# Redesigning a minibinder against a bacterial thioredoxin domain-containing protein

The target is a thioredoxin domain-containing protein from bacteria.

Target sequence: MNKISKKFKFLLILLAFNLYADTLPNGFLKSMDKKKVDLFQAINGDFTVINFWFLACEPCKKEMIYLSDYNTKYSKYGFKVLSINTDNARTLNKVKPFVNSQNYSFPVLLDPKSLYFRKIGAKVCPYLLVVNDKGEIISRRSGYNPGDEIKLEQEIVSMLFSRISSDTTLVDSSIINILNTVNPQNK

Starting binder: SEEIEERIQELLALIAIFFAVIFPKLKENGNEELAEDFAKIFEAFLSGEGDEEEVLKELEEIIKKAKPERIQRAISFLHAAIELYFKLKKREKQ

The predicted pose of the binder on its target:
Amino acid sequence: MNKISKKFKFLLILLAFNLYADTLPNGFLKSMDKKKVDLFQAINGDFTVINFWFLACEPCKKEMIYLSDYNTKYSKYGFKVLSINTDNARTLNKVKPFVNSQNYSFPVLLDPKSLYFRKIGAKVCPYLLVVNDKGEIISRRSGYNPGDEIKLEQEIVSMLFSRISSDTTLVDSSIINILNTVNPQNK
Amino acid sequence: SEEIEERIQELLALIAIFFAVIFPKLKENGNEELAEDFAKIFEAFLSGEGDEEEVLKELEEIIKKAKPERIQRAISFLHAAIELYFKLKKREKQ
């Protein structure tokens, strides 16, 4: 009993980590129409991708084309994109005309002092959060390279699969029994 | 290449589980005829990568006929997952 293995200490660390979820901080941001938006209400039980960008960020804008496609493609499955712009007072007046010219399928909110951006611990754009239906941050991504959008789409599909599978209108005891028969740990 | 291959295998496993979830629900909801077509499409999908357009088109025909709306939506989601699989397969060849 005096030798606690590294595996046991590692297991205790993992257990402690699981008790402290990385929760999206609440915040109020203005829409482009200057309406106050409660981020917690905006998520409202959906799986959400939140991206942070500014006008001069070319990789942000390349990524946002795909985010607009995913918002359209997956919205009927309980998924959405919320976009947060971090342009400061110098460039803020150019944001609305730009967004209007792009026809993005998602809303854009404004964080012109970068207070929310810094509150979430972000340092550089592009920055992206994946948030589950409980408001927990399950993925953080910094930067964007071509091809990263496919990895994100795969994460979106995986999250939504879990939700669709556990929906009481779709999941029944026969599926649970199938899963149990293929898992030898449940004998 | 190895990373892409891993992602392809993960997505394929997820697609197979989608099929296992949806297939009995199709049968239970009076779509017996469509369930047969659905199983054939999935078998064709597993057997050949050159059938992207055919697999997706045939799934679209099933979606049009499937009832109720929740089942139709589930098959639409499977269609999106299969489309992503083919995107990954194309990148594997590059």
């Amino acid at each position: 009993m005096n030798k606690i293995s590294k595996k046991f200490k590692f297991l205790l660390i993992l257990l402690a980590f699981n008790l402290y979820a990385d929760t999206l901080p609440n915040g109020f941001l203005k829409s482009m129409d200057k309406k106050k938006v409660d981020l917690f209400q905006a998520i409202n039980g959906d799986f959400t991708v939140i991206n942070f960008w500014f006008l001069a960020c070319e990789p942000c804008k390349k990524e946002m084309i795909y985010l607009s496609d995913y918002n359209t493609k997956y919205s009927k499955y309980g998924f959405k994109v919320l976009s947060i712009n971090t342009d400061n007072a110098r460039t803020l007046n150019k944001v609305k005309p730009f967004v209007n010219s792009q026809n993005y399928s998602f809303p854009v909110l404004l964080d012109p002092k970068s207070l929310y951006f810094r509150k979430i611990g972000a340092k550089v754009c592009p920055y992206l959060l994946v948030v589950n239906d409980k408001g927990e941050i399950i993925s953080r991504r910094s930067g964007y390279n071509p091809g990263d959008e496919i990895k994100l789409e795969q994460e979106i599909v995986s999250m939504l699969f879990s939700r669709i599978s556990s929906d009481t209108t779709l999941v029944d005891s026969s599926i649970i029994n199938i899963l149990n028969t293929v898992n030898p740990q449940n004998k | 290449s190895e990373e892409i291959e891993e992602r392809i295998q993960e997505l394929l496993a997820l697609i197979a589980i989608f099929f296992a979830v949806i297939f009995p629900k199709l049968k239970e909801n009076g779509n017996e005829e469509l369930a047969e077509d659905f199983a054939k499409i999935f078998e064709a999908f597993l057997s050949g990568e050159g059938d992207e357009e055919e697999v997706l088109k045939e799934l679209e025909e099933i979606i049009k006929k499937a009832k109720p709306e929740r089942i139709q939506r589930a098959i639409s989601f499977l269609h999106a997952a299969i489309e992503l699989y083919f995107k990954l397969k194309k990148r594997e060849k590059q």

All structures and effects described here are predictions from a model, and none has been tested experimentally.

## Step 1: R70->K and L84->M

Binder R70 grazes target T169, while binder L84 rests against target E153 and Q154. Compared with the starting design, the pair is predicted to be far worse. The model finds no reliable placement, so neither substitution can be singled out. The starting design remains the current lead.

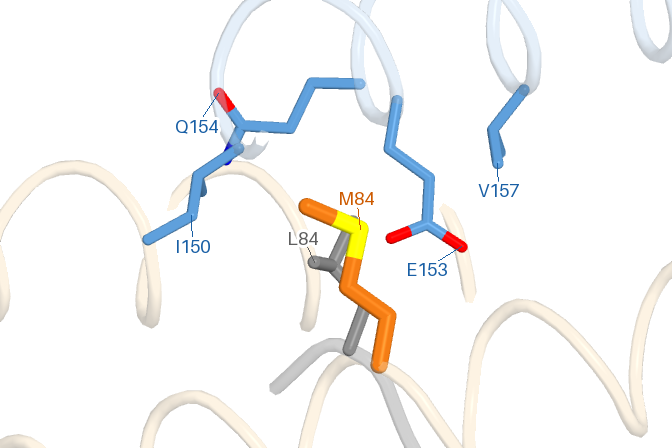
L84->M beside target I150, E153, Q154 and V157, with the old side chain gray, the new one orange and target residues blue. In every panel, a dashed line is a polar contact in that particular model; the discussion ignores those that don't recur across predictions.

## Step 2: E3->F and V21->A

Binder E3 forms a salt bridge with target K151, and binder V21 leans on target L170. The variant behaves in the model much like the current lead, which is kept. F3 lies against target K151, A21 only brushes target L170 and V171, and binder F18 now reaches L170. New packing may offset what is lost.

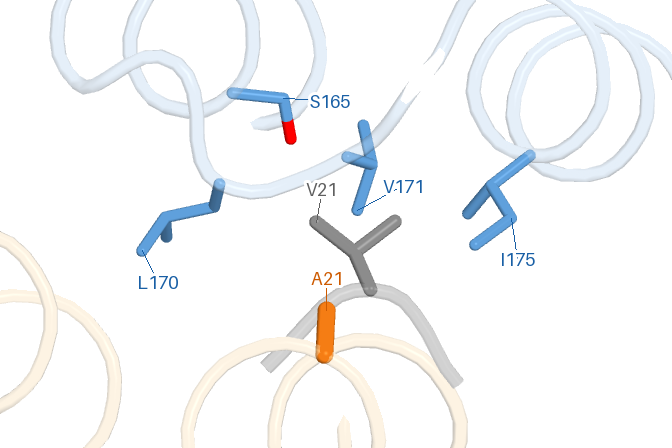
V21->A with target S165, L170, V171 and I175.

## Step 3: R7->L and F18->A

Binder R7 touches target K151 and hydrogen-bonds with Q154, while binder F18 meets target F161. These substitutions are expected to weaken the complex greatly and are dropped. No dependable pose emerges; losing the large aromatic side chain is one possible cause.

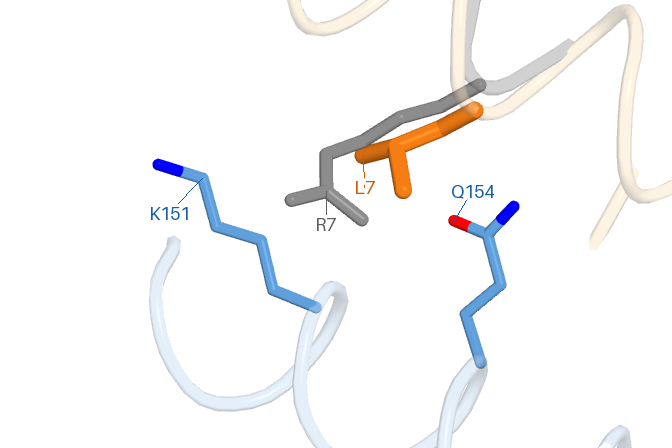
R7->L overlaid on the earlier pose, near target K151 and Q154.

## Step 4: F77->Y and E83->K

Binder F77 nestles among target Y74, Y77, V157, L160, F161 and I164, and binder E83 pairs with target K73. Once both are replaced, predicted binding becomes far weaker, and the current lead stands. The pose is uncertain, but a hydroxyl in a nonpolar pocket or a positive charge facing target K73 could each be costly.

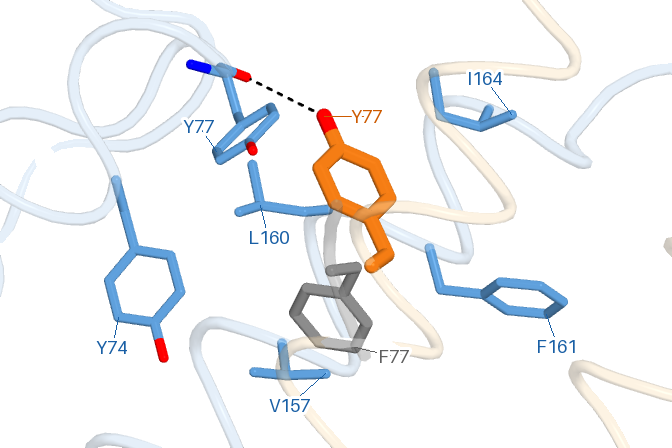
F77->Y among target Y74, Y77, V157, L160, F161 and I164.

## Step 5: E3->F and A20->M

In helix 1, binder E3 pairs with target K151, whereas binder A20 has no lasting target contact. The variant is predicted to lose affinity and is set aside. F3 again lies against target K151, M20 finds no steady partner, and binder R7 loses its backbone hydrogen bond with target Q154. Since E3->F also appears in the neutral step 2, M20 or the combination may be responsible.

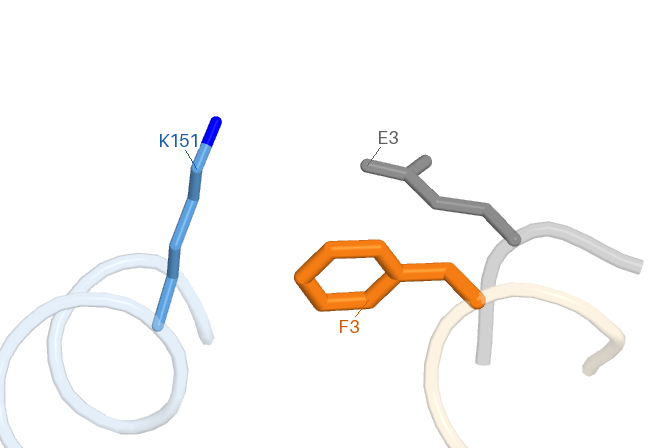
E3->F next to target K151.

## Step 6: F18->N and R73->L

Binder F18 contacts target F161, and binder R73 lies along target Y77. Against the current lead, the computed result is far worse, so neither is kept. No trustworthy pose is available, though the echo of step 3 suggests that position 18 needs nonpolar bulk.

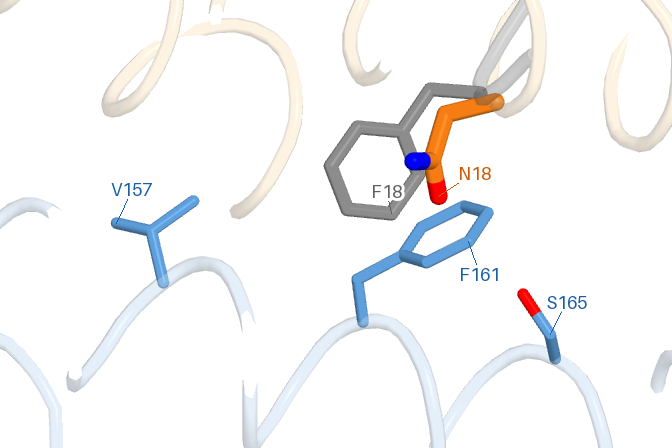
F18->N overlaid on the earlier pose, with target V157, F161 and S165.

## Step 7: R70->N and S76->Y

Binder R70 skims target T169, and binder S76 shares a backbone hydrogen bond with target Y77. The variant is modelled as a severely compromised binder and is discarded. It cannot be placed reliably, so crowding by the new tyrosine is only a guess.

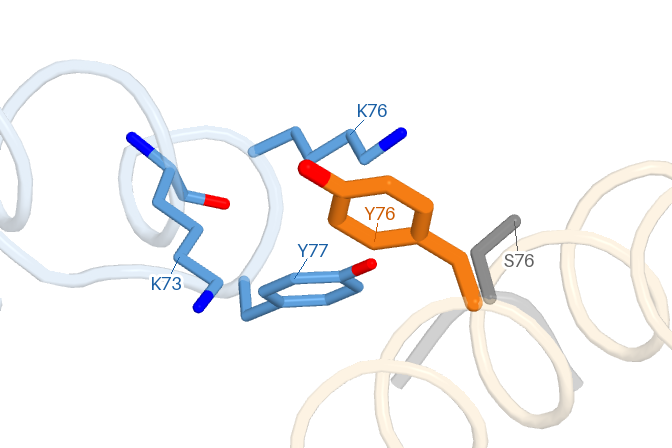
S76->Y overlaid on the earlier pose, near target K73, K76 and Y77.

## Step 8: L11->S and S76->E

Binder L11, in helix 1, only brushes target Q154 and V157; binder S76, in helix 4, has its backbone bond with target Y77. The pair is expected to strengthen the complex greatly, and this variant becomes the current lead.

S11 hydrogen-bonds to target Q154, while E76 both hydrogen-bonds to and rests on target Y77. The binder shifts, bringing its F18 against target V157 and its V21 and I22 against target F161, although its R7 lets go of target Q154. The polar bonds may favor a position with better hydrophobic packing, but their separate contributions are unknown.

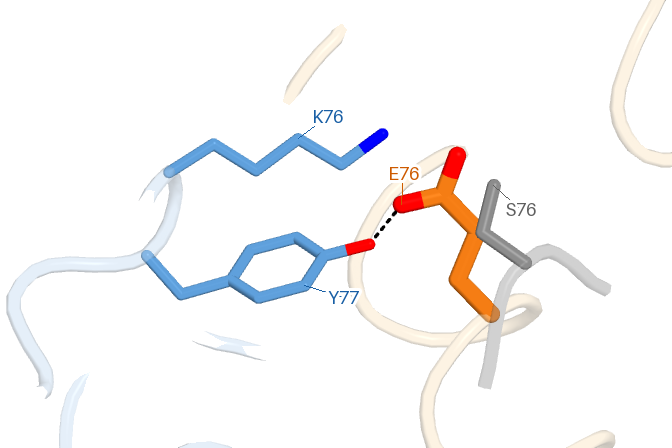
S76->E with target K76 and Y77.

## Step 9: A16->L and F77->D

Binder A16 has no steady target partner, while binder F77 now sits among target Y77, L160, F161 and I164. With these substitutions, modelled binding becomes far weaker, and both are rejected. No pose is convincing. Putting a charge in this hydrophobic patch is the likely problem.

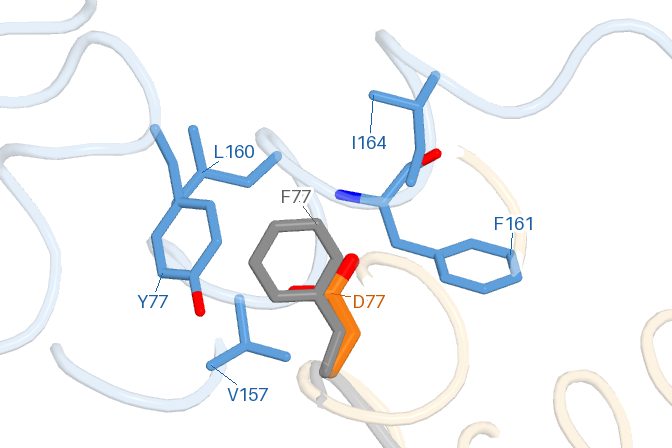
F77->D overlaid on the earlier pose, among target Y77, V157, L160, F161 and I164.

## Step 10: F42->L and E76->D

Binder F42, in helix 2, makes no stable target contact; binder E76 engages target Y77. The variant is predicted to lose much of its affinity and is not retained. With no reliable pose, either the shorter acid or a disturbed binder fold could be the cause.

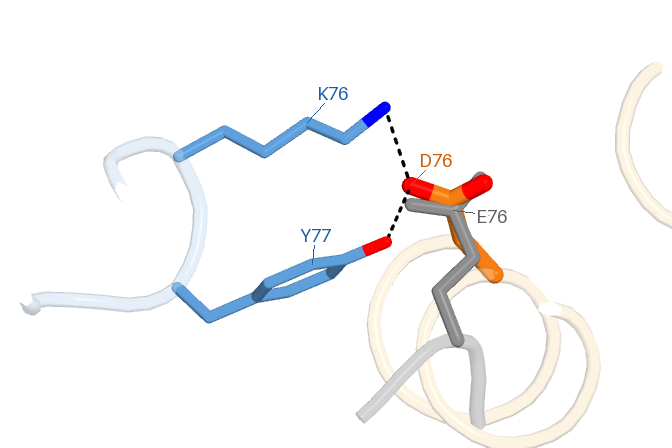
E76->D near target K76 and Y77.

## Step 11: L12->K and E76->D

The same shortening opposite target Y77 now accompanies a change at binder L12, which has no persistent target contact. Relative to the current lead, the prediction is again far worse, and the pair is dropped.

D76 hydrogen-bonds to target Y77 and gains a salt bridge with target K76, while K12 stays unengaged. However, the pose shifts, undoing the packing that binder F18, V21 and I22 gain in step 8. New salt bridges apparently fail to make up for it. Both variants cast suspicion on D76, though neither isolates it.

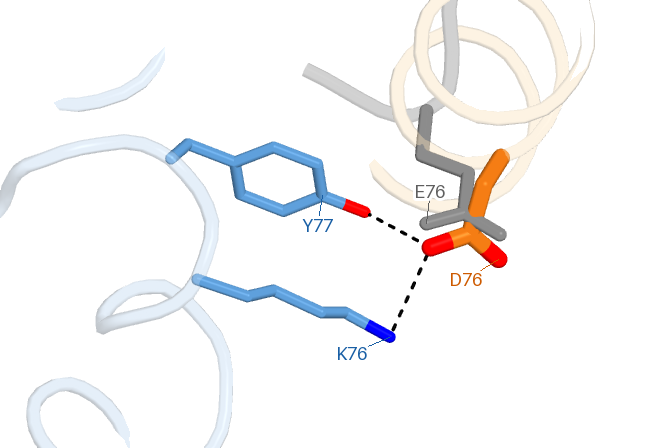
E76->D alongside target K76 and Y77.

## Step 12: F18->A and L84->F

Binder F18 covers target V157 and F161, and binder L84 meets target I150, E153 and Q154. In the model this variant is a much poorer binder, leaving the current lead in place. Its placement is unresolved. Lost packing at position 18 would fit earlier steps, and extra bulk at 84 may also hurt.

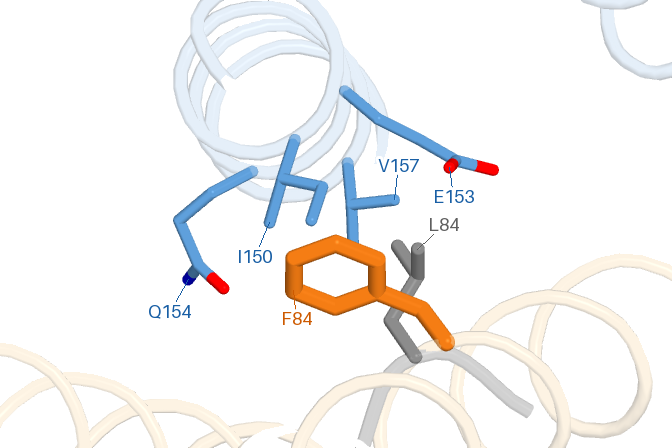
L84->F with target I150, E153, Q154 and V157.

## Step 13: A74->M and E76->H

Binder A74 touches target F161, and binder E76 hydrogen-bonds to target Y77. Together the substitutions are expected to strengthen the complex, and both are carried forward. M74 reaches target F161 and S165, H76 scarcely meets target Y77, and binder R70 gains a hydrogen bond to the backbone of target I164. Methionine's longer reach plausibly outweighs the lost bond.

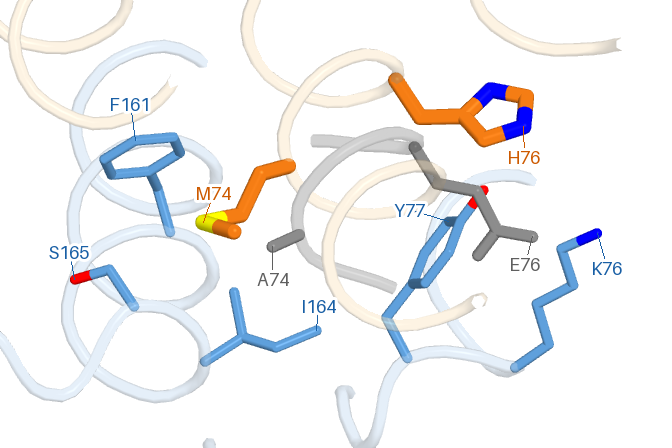
A74->M and E76->H with target K76, Y77, F161, I164 and S165.

## Step 14: N29->A and H76->E

Binder N29 lacks a steady target contact, and binder H76 only grazes target Y77. Once both are changed, predicted binding becomes tighter, giving a new current lead. E76 restores the hydrogen bond to target Y77, a likely source of the gain, even though binder R73 now approaches the like-charged target K76. A29 finds no lasting partner but could help indirectly by stabilizing its helix.

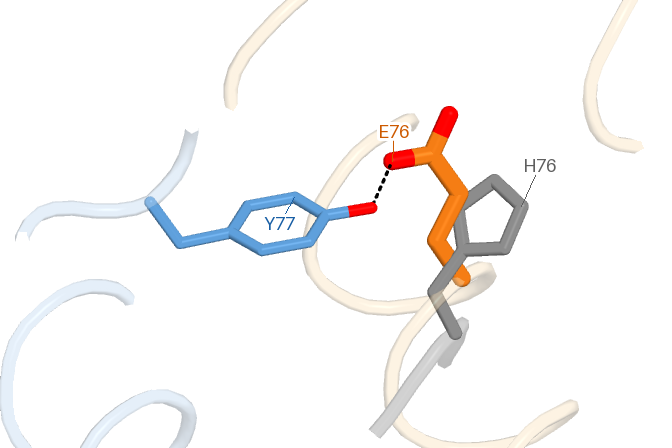
H76->E beside target Y77.

## Step 15: L84->F and L88->F

Both binder leucines rest on target I150, and L84 also meets target E153 and Q154. The variant is predicted to lose a great deal of affinity and is discarded. The pose shifts, with F84 trading target I150 for V157 while F88 stays on I150. The rings may be too bulky for helix 4 to sit as before.

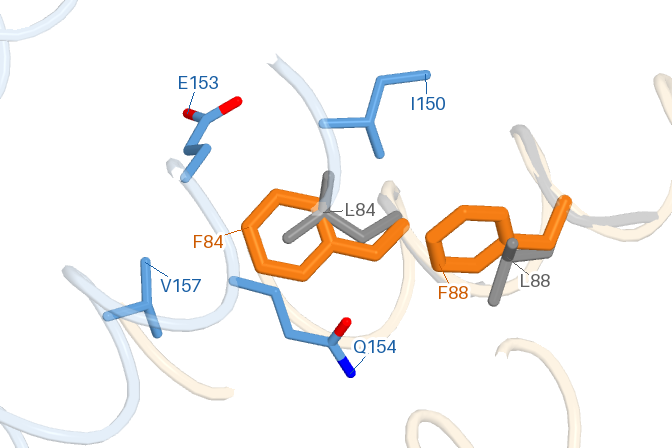
L84->F and L88->F near target I150, E153, Q154 and V157, with the old binder overlaid on the new pose.

## What this target wants from a binder

The best design comes from step 14. It carries L11->S, N29->A, A74->M and S76->E, and is predicted to bind far better than the start.

Final binder: SEEIEERIQESLALIAIFFAVIFPKLKEAGNEELAEDFAKIFEAFLSGEGDEEEVLKELEEIIKKAKPERIQRMIEFLHAAIELYFKLKKREKQ

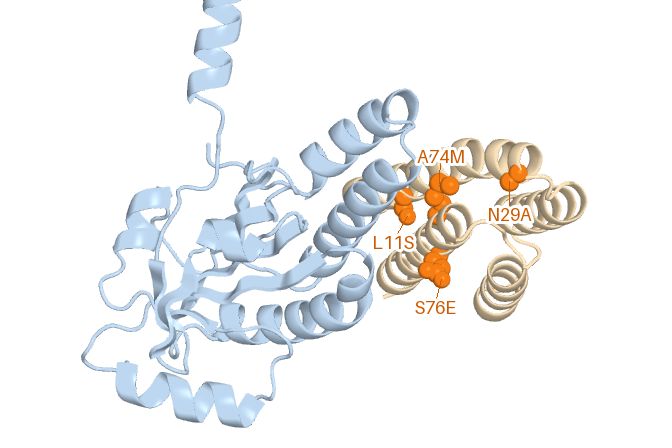
The final complex, with the target pale blue, the binder pale orange and side chains that differ from the start as orange spheres.

The predictions favor hydrophobic coverage of target F161 and its neighbors by binder F18, V21, I22, M74 and F77. Around that center, they favor a small polar S11 for target Q154 and glutamate at binder position 76 for target Y77. The best design also keeps L84 and L88 against target I150, and salt bridges from its E83 and K87 to target K73 and E153, respectively.

On the binder, the predictions disfavor small or polar residues at 18, tyrosine or aspartate at 77, aspartate or tyrosine at 76, and methionine or phenylalanine at 84. Each warning is an inference, because every substitution is tried with a partner.